# Reshaping a minibinder against a Bacteroidales deaminase-reductase domain protein

The target is a Bacteroidales protein containing a bacterial bifunctional deaminase-reductase C-terminal domain, and the sequence here may cover just one domain. Its binding site is a largely helical patch, where hydrophobic side chains lie among charged ones.

Target sequence: MKIQVIAILSADGYLLPADTLQGRRLSPHKYSPDAFRERTDLPLYRDSPLISLLAERRDSSDTTYTVDASSETSDFIRGLLLYDLVDEWVVYELKEEQKSGIAFSGLFCPDGWDIHGEHLLSPDTVCRIYRRKGL

The starting design, a 76-residue minibinder: SSEEIIRRLRELLRLFAEKSARILQRIKDRGASPEEYEEVQRILNKHNKELQAYVFRMQARAAEAESEEEGEEEEQ

Backbone model:
């Protein structure tokens, strides 16, 4: 079982809507939004039962889950983080500034995560991949 | 089987209790603010309610599995 959190950020570190990248022309890449969504087995939402995920983690499942970071999912994601259920962050950064909203720093602390990849998808969009710190 | 369902349930209850205790100890050790403590408690309480509902469903499944096992033995 793998749980991935997807975040789309303004240049000044605020969360953007999960559909912000829809219709944008991006470089072909396995982490471009369309290609990435094809690899996801199931989406998670704010009402998804965390306890069922904790149980499934023990069962050696091959299922991949994603949750989009937003105001609606922030509490659920904090629960996932508290219970060590997040395996990967997929973070898209745009050039646009938002100047207000939910700060990504309230959900993500870099101290526990390593950069696994960084990909320029267009002149104004970078994708960064974070995974739990290794040995 | 009914026995396997109950065993998995006990392991999950123990795992959840251990992880919850470690979470509370960690925020206590770093001197969490009253606001942070209340937020963590709210999240833990939400998932404790989910656990209670999960326990209820799994106990019902174990009872169903036990009845099916008994019915199979009577037919044979």
């Amino acid at each position: 079982m793998k749980i991935q959190v997807i975040a789309i950020l303004s240049a000044d570190g605020y969360l953007l809507p999960a559909d912000t990248l829809q219709g944008r022309r991006l470089s072909p890449h396995k982490y471009s939004p369309d290609a990435f969504r094809e690899r996801t087995d199931l989406p998670l939402y704010r009402d998804s039962p965390l306890i069922s995920l904790l149980a499934e983690r023990r069962d050696s499942s091959d299922t991949t889950y994603t949750v989009d970071a937003s105001s609606e999912t922030s509490d659920f994601i904090r629960g996932l983080l508290l219970y060590d259920l997040v395996d990967e962050w997929v973070v898209y950064e745009l050039k646009e500034e938002q100047k207000s909203g939910i700060a990504f720093s309230g959900l993500f602390c870099p101290d526990g995560w390593d950069i696994h990849g960084e990909h320029l998808l267009s002149p104004d969009t970078v994708c960064r991949i974070y995974r739990r710190k290794g040995l | 089987s009914s026995e396997e369902i109950i065993r998995r349930l006990r392991e999950l209850l123990r795992l959840f209790a251990e992880k919850s205790a470690r979470i509370l100890q960690r925020i206590k050790d770093r001197g969490a603010s009253p606001e942070e403590y209340e937020e963590v408690q709210r999240i833990l309480n939400k998932h404790n309610k989910e656990l209670q509902a999960y326990v209820f469903r799994m106990q019902a499944r174990a009872a169903e599995a036990e009845s099916e096992e008994e019915g199979e033995e009577e037919e044979q």

The site has two parts: target residues S48 to R58, including L50, I51, L54 and A55, and target residues D75 to D84, including R78, L82 and Y83. The binder faces them with its first and second helices.

Each step makes one or more replacements in the binder and compares the result with the baseline, the best design so far. All structures and effects on binding are computed rather than measured, so they may be mistaken.

## What does F16T do?

F16T is expected to hurt. In helix 1, the binder's F16 rests against target I51, L54 and Y83, spanning both parts of the site. With threonine, the binder cannot be placed reliably. A small, polar side chain probably cannot cover the hydrophobic surface that the ring does.

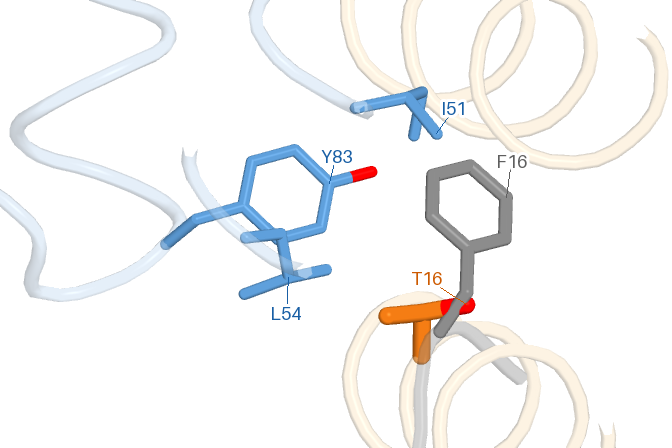
F16T is laid onto the earlier design's pose, with the old side chain in gray, the new one in orange and target I51, L54 and Y83 in blue. The close-ups each come from a single predicted structure, whose polar contacts are dashed; the description keeps to bonds found in a majority of the models.

## How does L12V fare?

L12V ranks worse, so the starting design remains the baseline. Leucine at this helix 1 position touches target I51, L54 and A55, whereas valine reaches only A55. Both are hydrophobic, which suggests that reach matters here too.

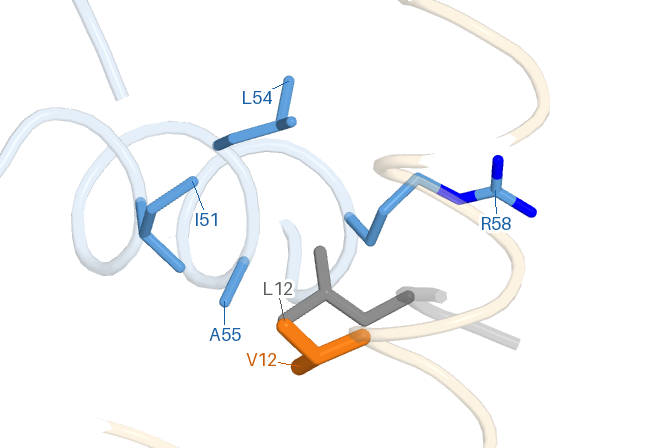
L12V is shown beside target I51, L54, A55 and R58.

## What comes of H47Y?

H47Y is predicted to boost binding and joins the baseline. On helix 2, tyrosine keeps histidine's contact with target L50 and extends to target Y83, so the larger ring may help by linking the two parts of the site. Elsewhere, binder K46 gains a salt bridge to target D75, while binder E39 and I43 lose their contacts with target R78.

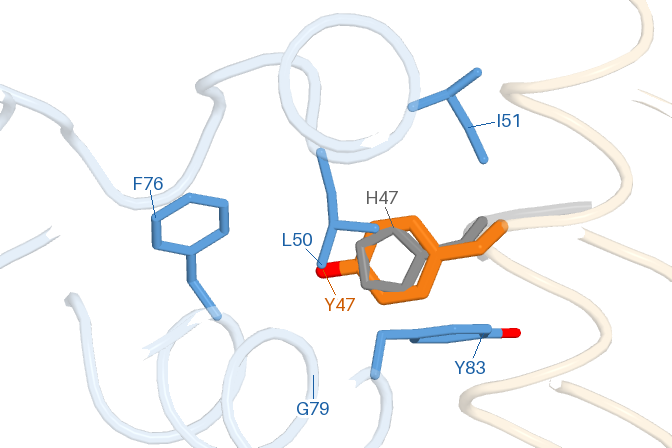
H47Y appears among target L50, I51, F76, G79 and Y83.

## What happens with I43V/E50Q?

I43V/E50Q ranks far worse, although both helix 2 positions keep their partners. Valine still meets target L82, and glutamine still hydrogen-bonds to the backbone of target L50 and I51. Binder Y47 picks up target G79, while binder K46 loses its salt bridge to target D75. These shifts do not readily explain so large a drop, and neither replacement can be singled out.

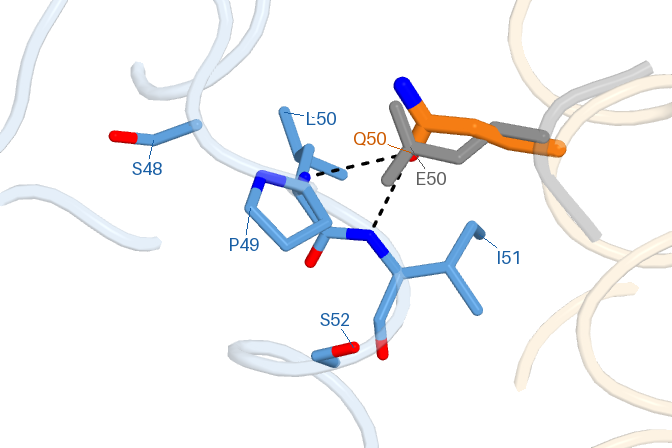
E50Q is shown with target S48, P49, L50, I51 and S52.

## What is the effect of L15S?

L15S is predicted to be beneficial and is carried forward. Leucine on helix 1 lies against target L54 and R58, while serine only grazes R58. A small polar group may be a better neighbor for that charged side chain, but the contacts alone do not explain the gain.

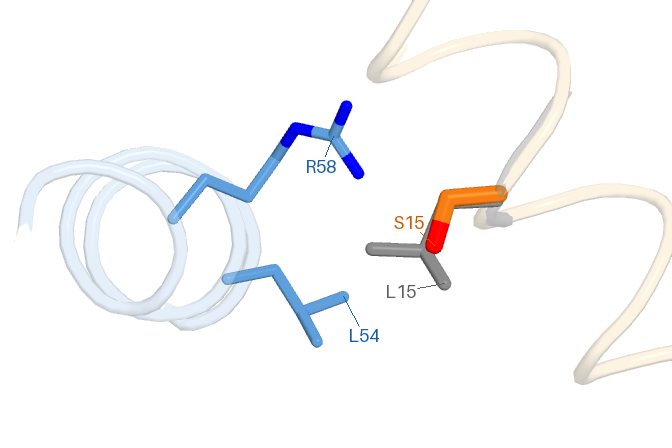
L15S sits next to target L54 and R58.

## Where does A53P lead?

A53P is predicted to be strongly deleterious. The binder's A53 has no lasting contact with the target, yet proline leaves the complex without a dependable arrangement. Proline lacks the backbone hydrogen that helical hydrogen bonding needs, so it probably distorts helix 2 near the interface.

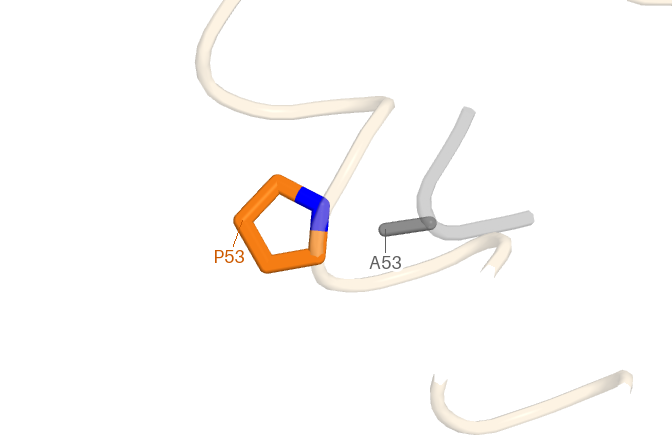
A53P is shown with no target residue close enough to draw.

## How does L12V/E39K compare?

L12V/E39K ranks far worse. In the baseline, binder L12 touches target L54 and A55, and binder E39 on helix 2 sits near the similarly negative target D75. Lysine could in principle relieve that repulsion, but the variant has no convincing placement. Since L12V already ranks worse alone, the charge reversal's own effect remains unknown.

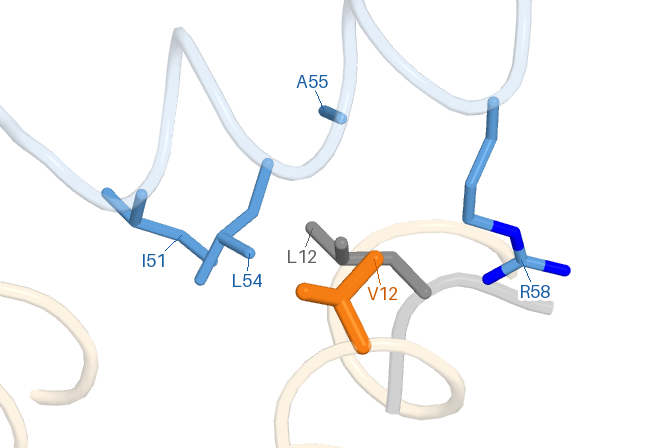
L12V appears with target I51, L54, A55 and R58.

## What does L12H change?

L12H is expected to hurt badly. Histidine keeps leucine's contacts with target L54 and A55, touches target I51 and hydrogen-bonds to its backbone. Binder V40 also reaches target L82. The added contacts do not account for the result, though the cost of burying a polar ring against hydrophobic side chains might.

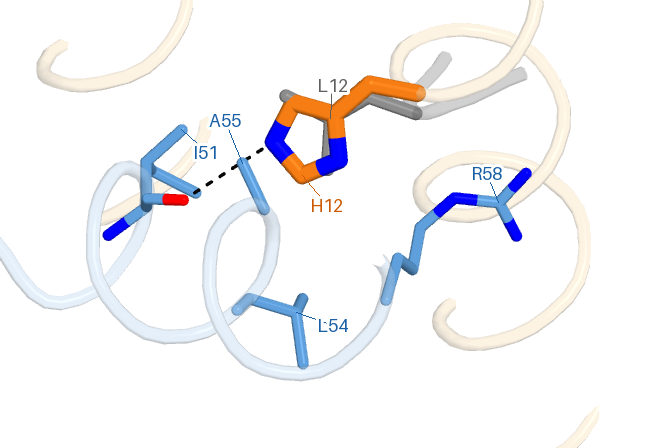
L12H is drawn alongside target I51, L54, A55 and R58.

## What follows from K19E/I23V?

K19E/I23V is predicted to diminish binding sharply. Both helix 1 positions lose reach: residue 19 keeps target Y83 but lets go of target L54, and residue 23 keeps target L82 but leaves Y83. Thinner hydrophobic coverage, the reversed charge or both could be responsible.

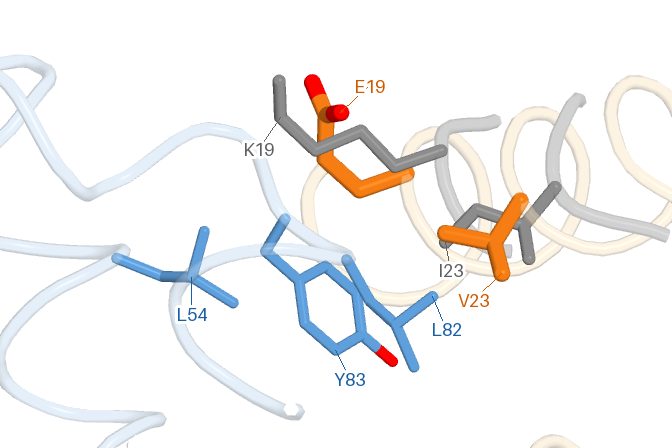
K19E and I23V are shown near target L54, L82 and Y83.

## What about K19E/L51I?

K19E/L51I ranks far worse. The baseline sets binder K19 against target L54 and Y83, and binder L51 on helix 2 against target I51. The variant's position is too uncertain to read contacts from. K19E is a suspect because it recurs from the previous step, but it is not tested alone.

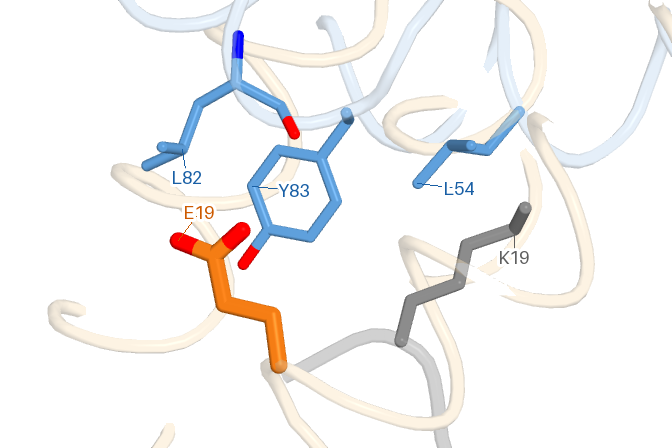
K19E is laid onto the earlier design's pose beside target L54, L82 and Y83.

## How does K19L play out?

K19L is predicted to be deleterious. Leucine meets target L54 and Y83 just as lysine does, but the neighboring binder S20 loses its hydrogen bond to Y83. Lysine may fit better because its flexible carbon chain can lie along the target while its charged tip stays in water.

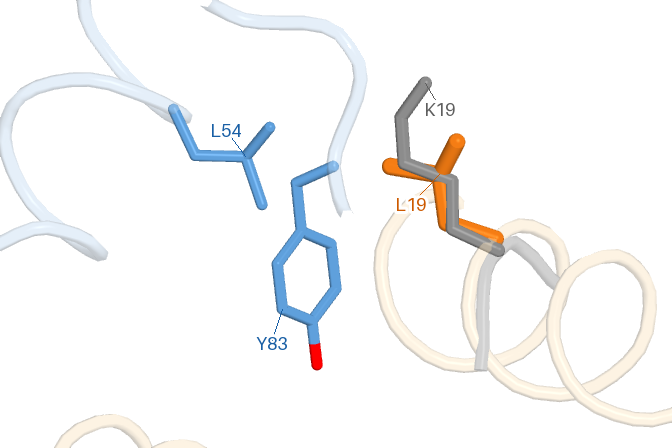
K19L is pictured with target L54 and Y83.

## What does L12F do?

L12F is expected to help and enters the baseline. Phenylalanine retains target L54 and A55 and adds target I51 and R58. Taken with valine and histidine, this suggests that the position favors a side chain both large and nonpolar.

Around it, binder S15 gains a hydrogen bond to target R58, and binder V40 and L44 meet target L82. The salt bridge from binder E11 to R58 drops out, as does the hydrogen bond from binder S20 to target Y83.

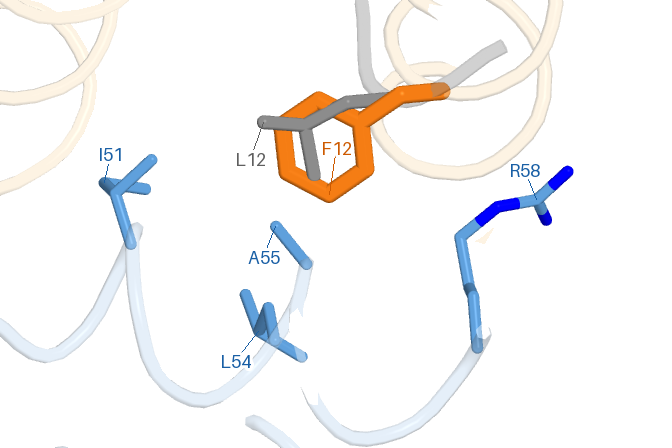
L12F is shown among target I51, L54, A55 and R58.

## What happens with S20N/L44Q?

S20N/L44Q ranks better, and both replacements are kept. On helix 1, serine only brushes target Y83, whereas the longer asparagine rests against it and forms a hydrogen bond. On helix 2, glutamine gives up most of leucine's contact with target L82 and Y83. Binder K19 also loses target L54, and binder Y47 loses Y83. The new hydrogen bond may outweigh these losses, but the credit belongs to the pair.

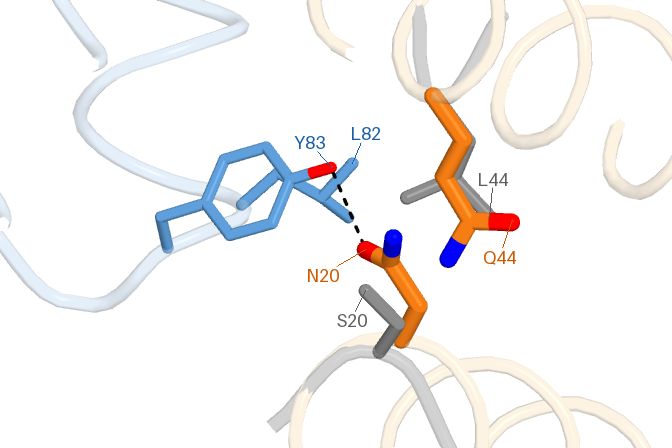
S20N and L44Q appear with target L82 and Y83.

## How does E50M fare?

E50M is predicted to be neutral, so the baseline stands. Glutamate touches target P49 and I51 and hydrogen-bonds to the backbone of target L50 and I51. Methionine keeps only a faint contact with I51, which binder Y47 now also meets. Those hydrogen bonds may be worth less than they appear, or the tyrosine may compensate.

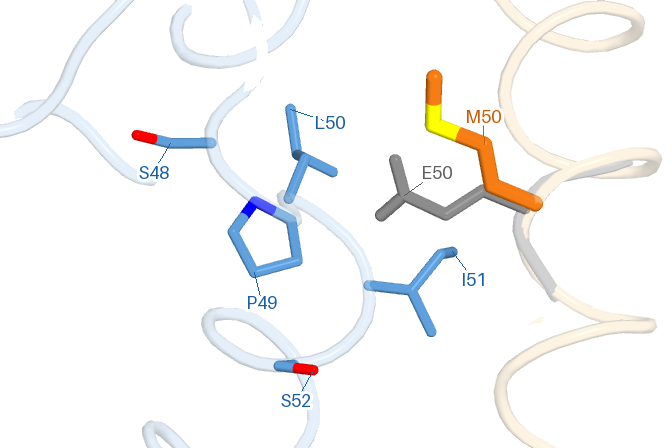
E50M is drawn beside target S48, P49, L50, I51 and S52.

## What comes of L51V?

L51V ranks about the same and is not adopted. Valine preserves leucine's contact with target I51, while binder Y47 gains target I51 and Y83. A smaller hydrophobic side chain seems sufficient at this position.

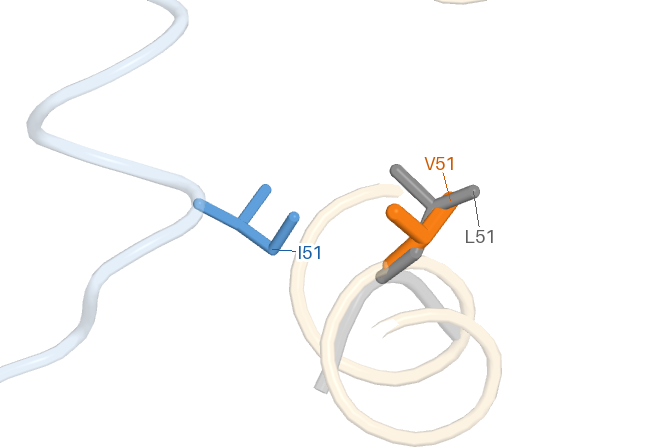
L51V is shown next to target I51.

## What is the effect of L51N?

L51N is predicted to diminish binding greatly. Asparagine still touches target I51 and adds a hydrogen bond to its backbone, but binder E50 loses its own bond there, along with its packing against target P49 and I51. New contacts from binder L13 to I51 and from binder E39 to target R78 do not make up the difference. Since valine is tolerated, polarity is a likelier problem than size.

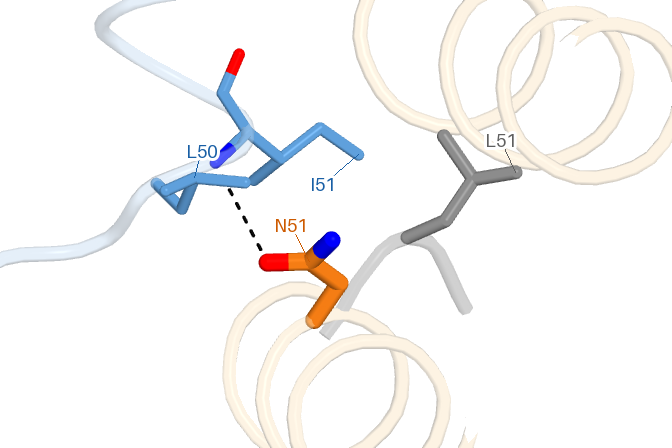
L51N appears beside target L50 and I51.

## Where does F16K lead?

F16K ranks far worse. Lysine keeps target L54 and Y83 and hydrogen-bonds to the Y83 backbone, but loses target I51. Binder K19 gains a salt bridge to target D84, while binder N20 no longer nestles against Y83. As with threonine, a polar side chain seems a poor substitute for the ring on this hydrophobic surface.

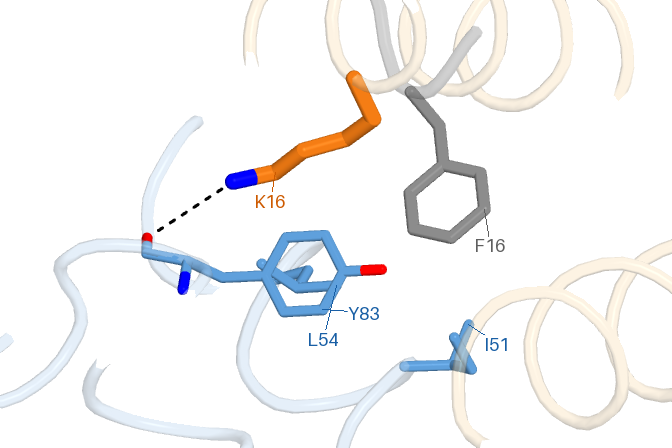
F16K is pictured with target I51, L54 and Y83.

## What does K19R change?

K19R is expected to make little difference, and the baseline keeps lysine. Arginine leans on target Y83 in the same way, and binder Y47 regains contact with that residue. This fits the idea that a long side chain with a positive tip suits the position.

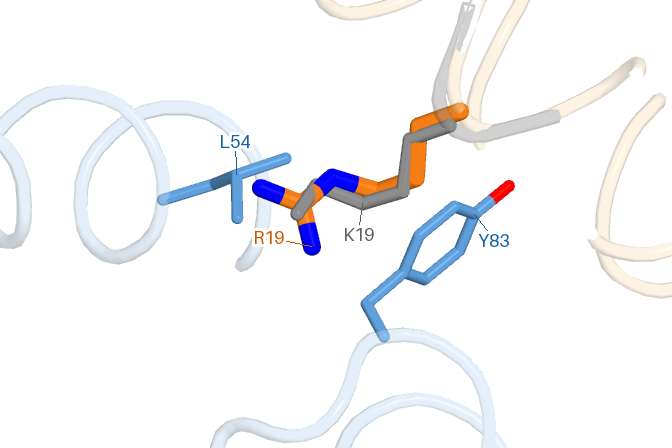
K19R is shown near target L54 and Y83.

## The design with L12F/L15S/S20N/L44Q/H47Y

The best design overall carries these five replacements. It ranks far better than the start, and its interface is predicted with confidence. In this modelled complex, binder E11 again forms a salt bridge with target R58, and binder Y54 lies against target I51 and A55.

Final sequence: SSEEIIRRLREFLRSFAEKNARILQRIKDRGASPEEYEEVQRIQNKYNKELQAYVFRMQARAAEAESEEEGEEEEQ

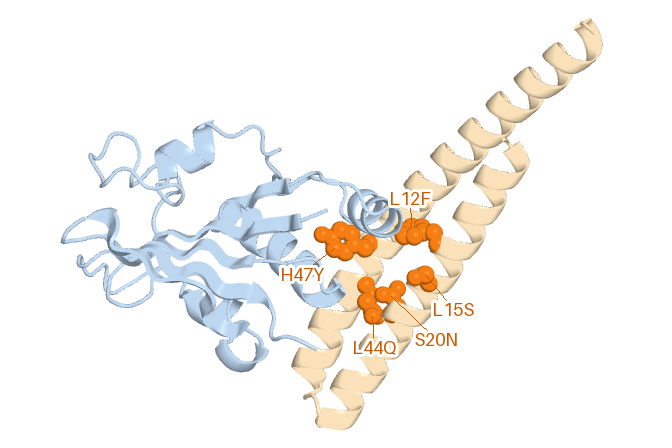
The whole final complex shows the target in pale blue and the binder in pale orange, with side chains that differ from the start as orange spheres.

## What does this target want from a binder?

The predictions favor broad nonpolar coverage of target I51, L54, A55 and Y83, with phenylalanines at binder positions 12 and 16. On helix 2, they prefer tyrosine over histidine at position 47, against target L50, and accept leucine or valine at position 51. Binder I23 and I43 cover target L82. Shortening either ranks far worse, though each is tested only in a pair.

Around that core, the predictions favor polar side chains: serine at binder position 15 beside target R58, lysine or arginine at position 19 along target Y83, and asparagine at position 20 together with glutamine at position 44. Binder R42 and K46 pair with target D75 in the modelled complex, but neither is tested directly. Binder E50 can give way to methionine at little predicted cost.

The predictions argue against a shorter or polar side chain at binder position 12, polar replacements at positions 16 and 51, leucine and possibly glutamate at position 19, and proline within helix 2. At positions 12, 16 and 51 alike, they favor keeping a hydrophobic side chain over gaining a hydrogen bond to the target's backbone.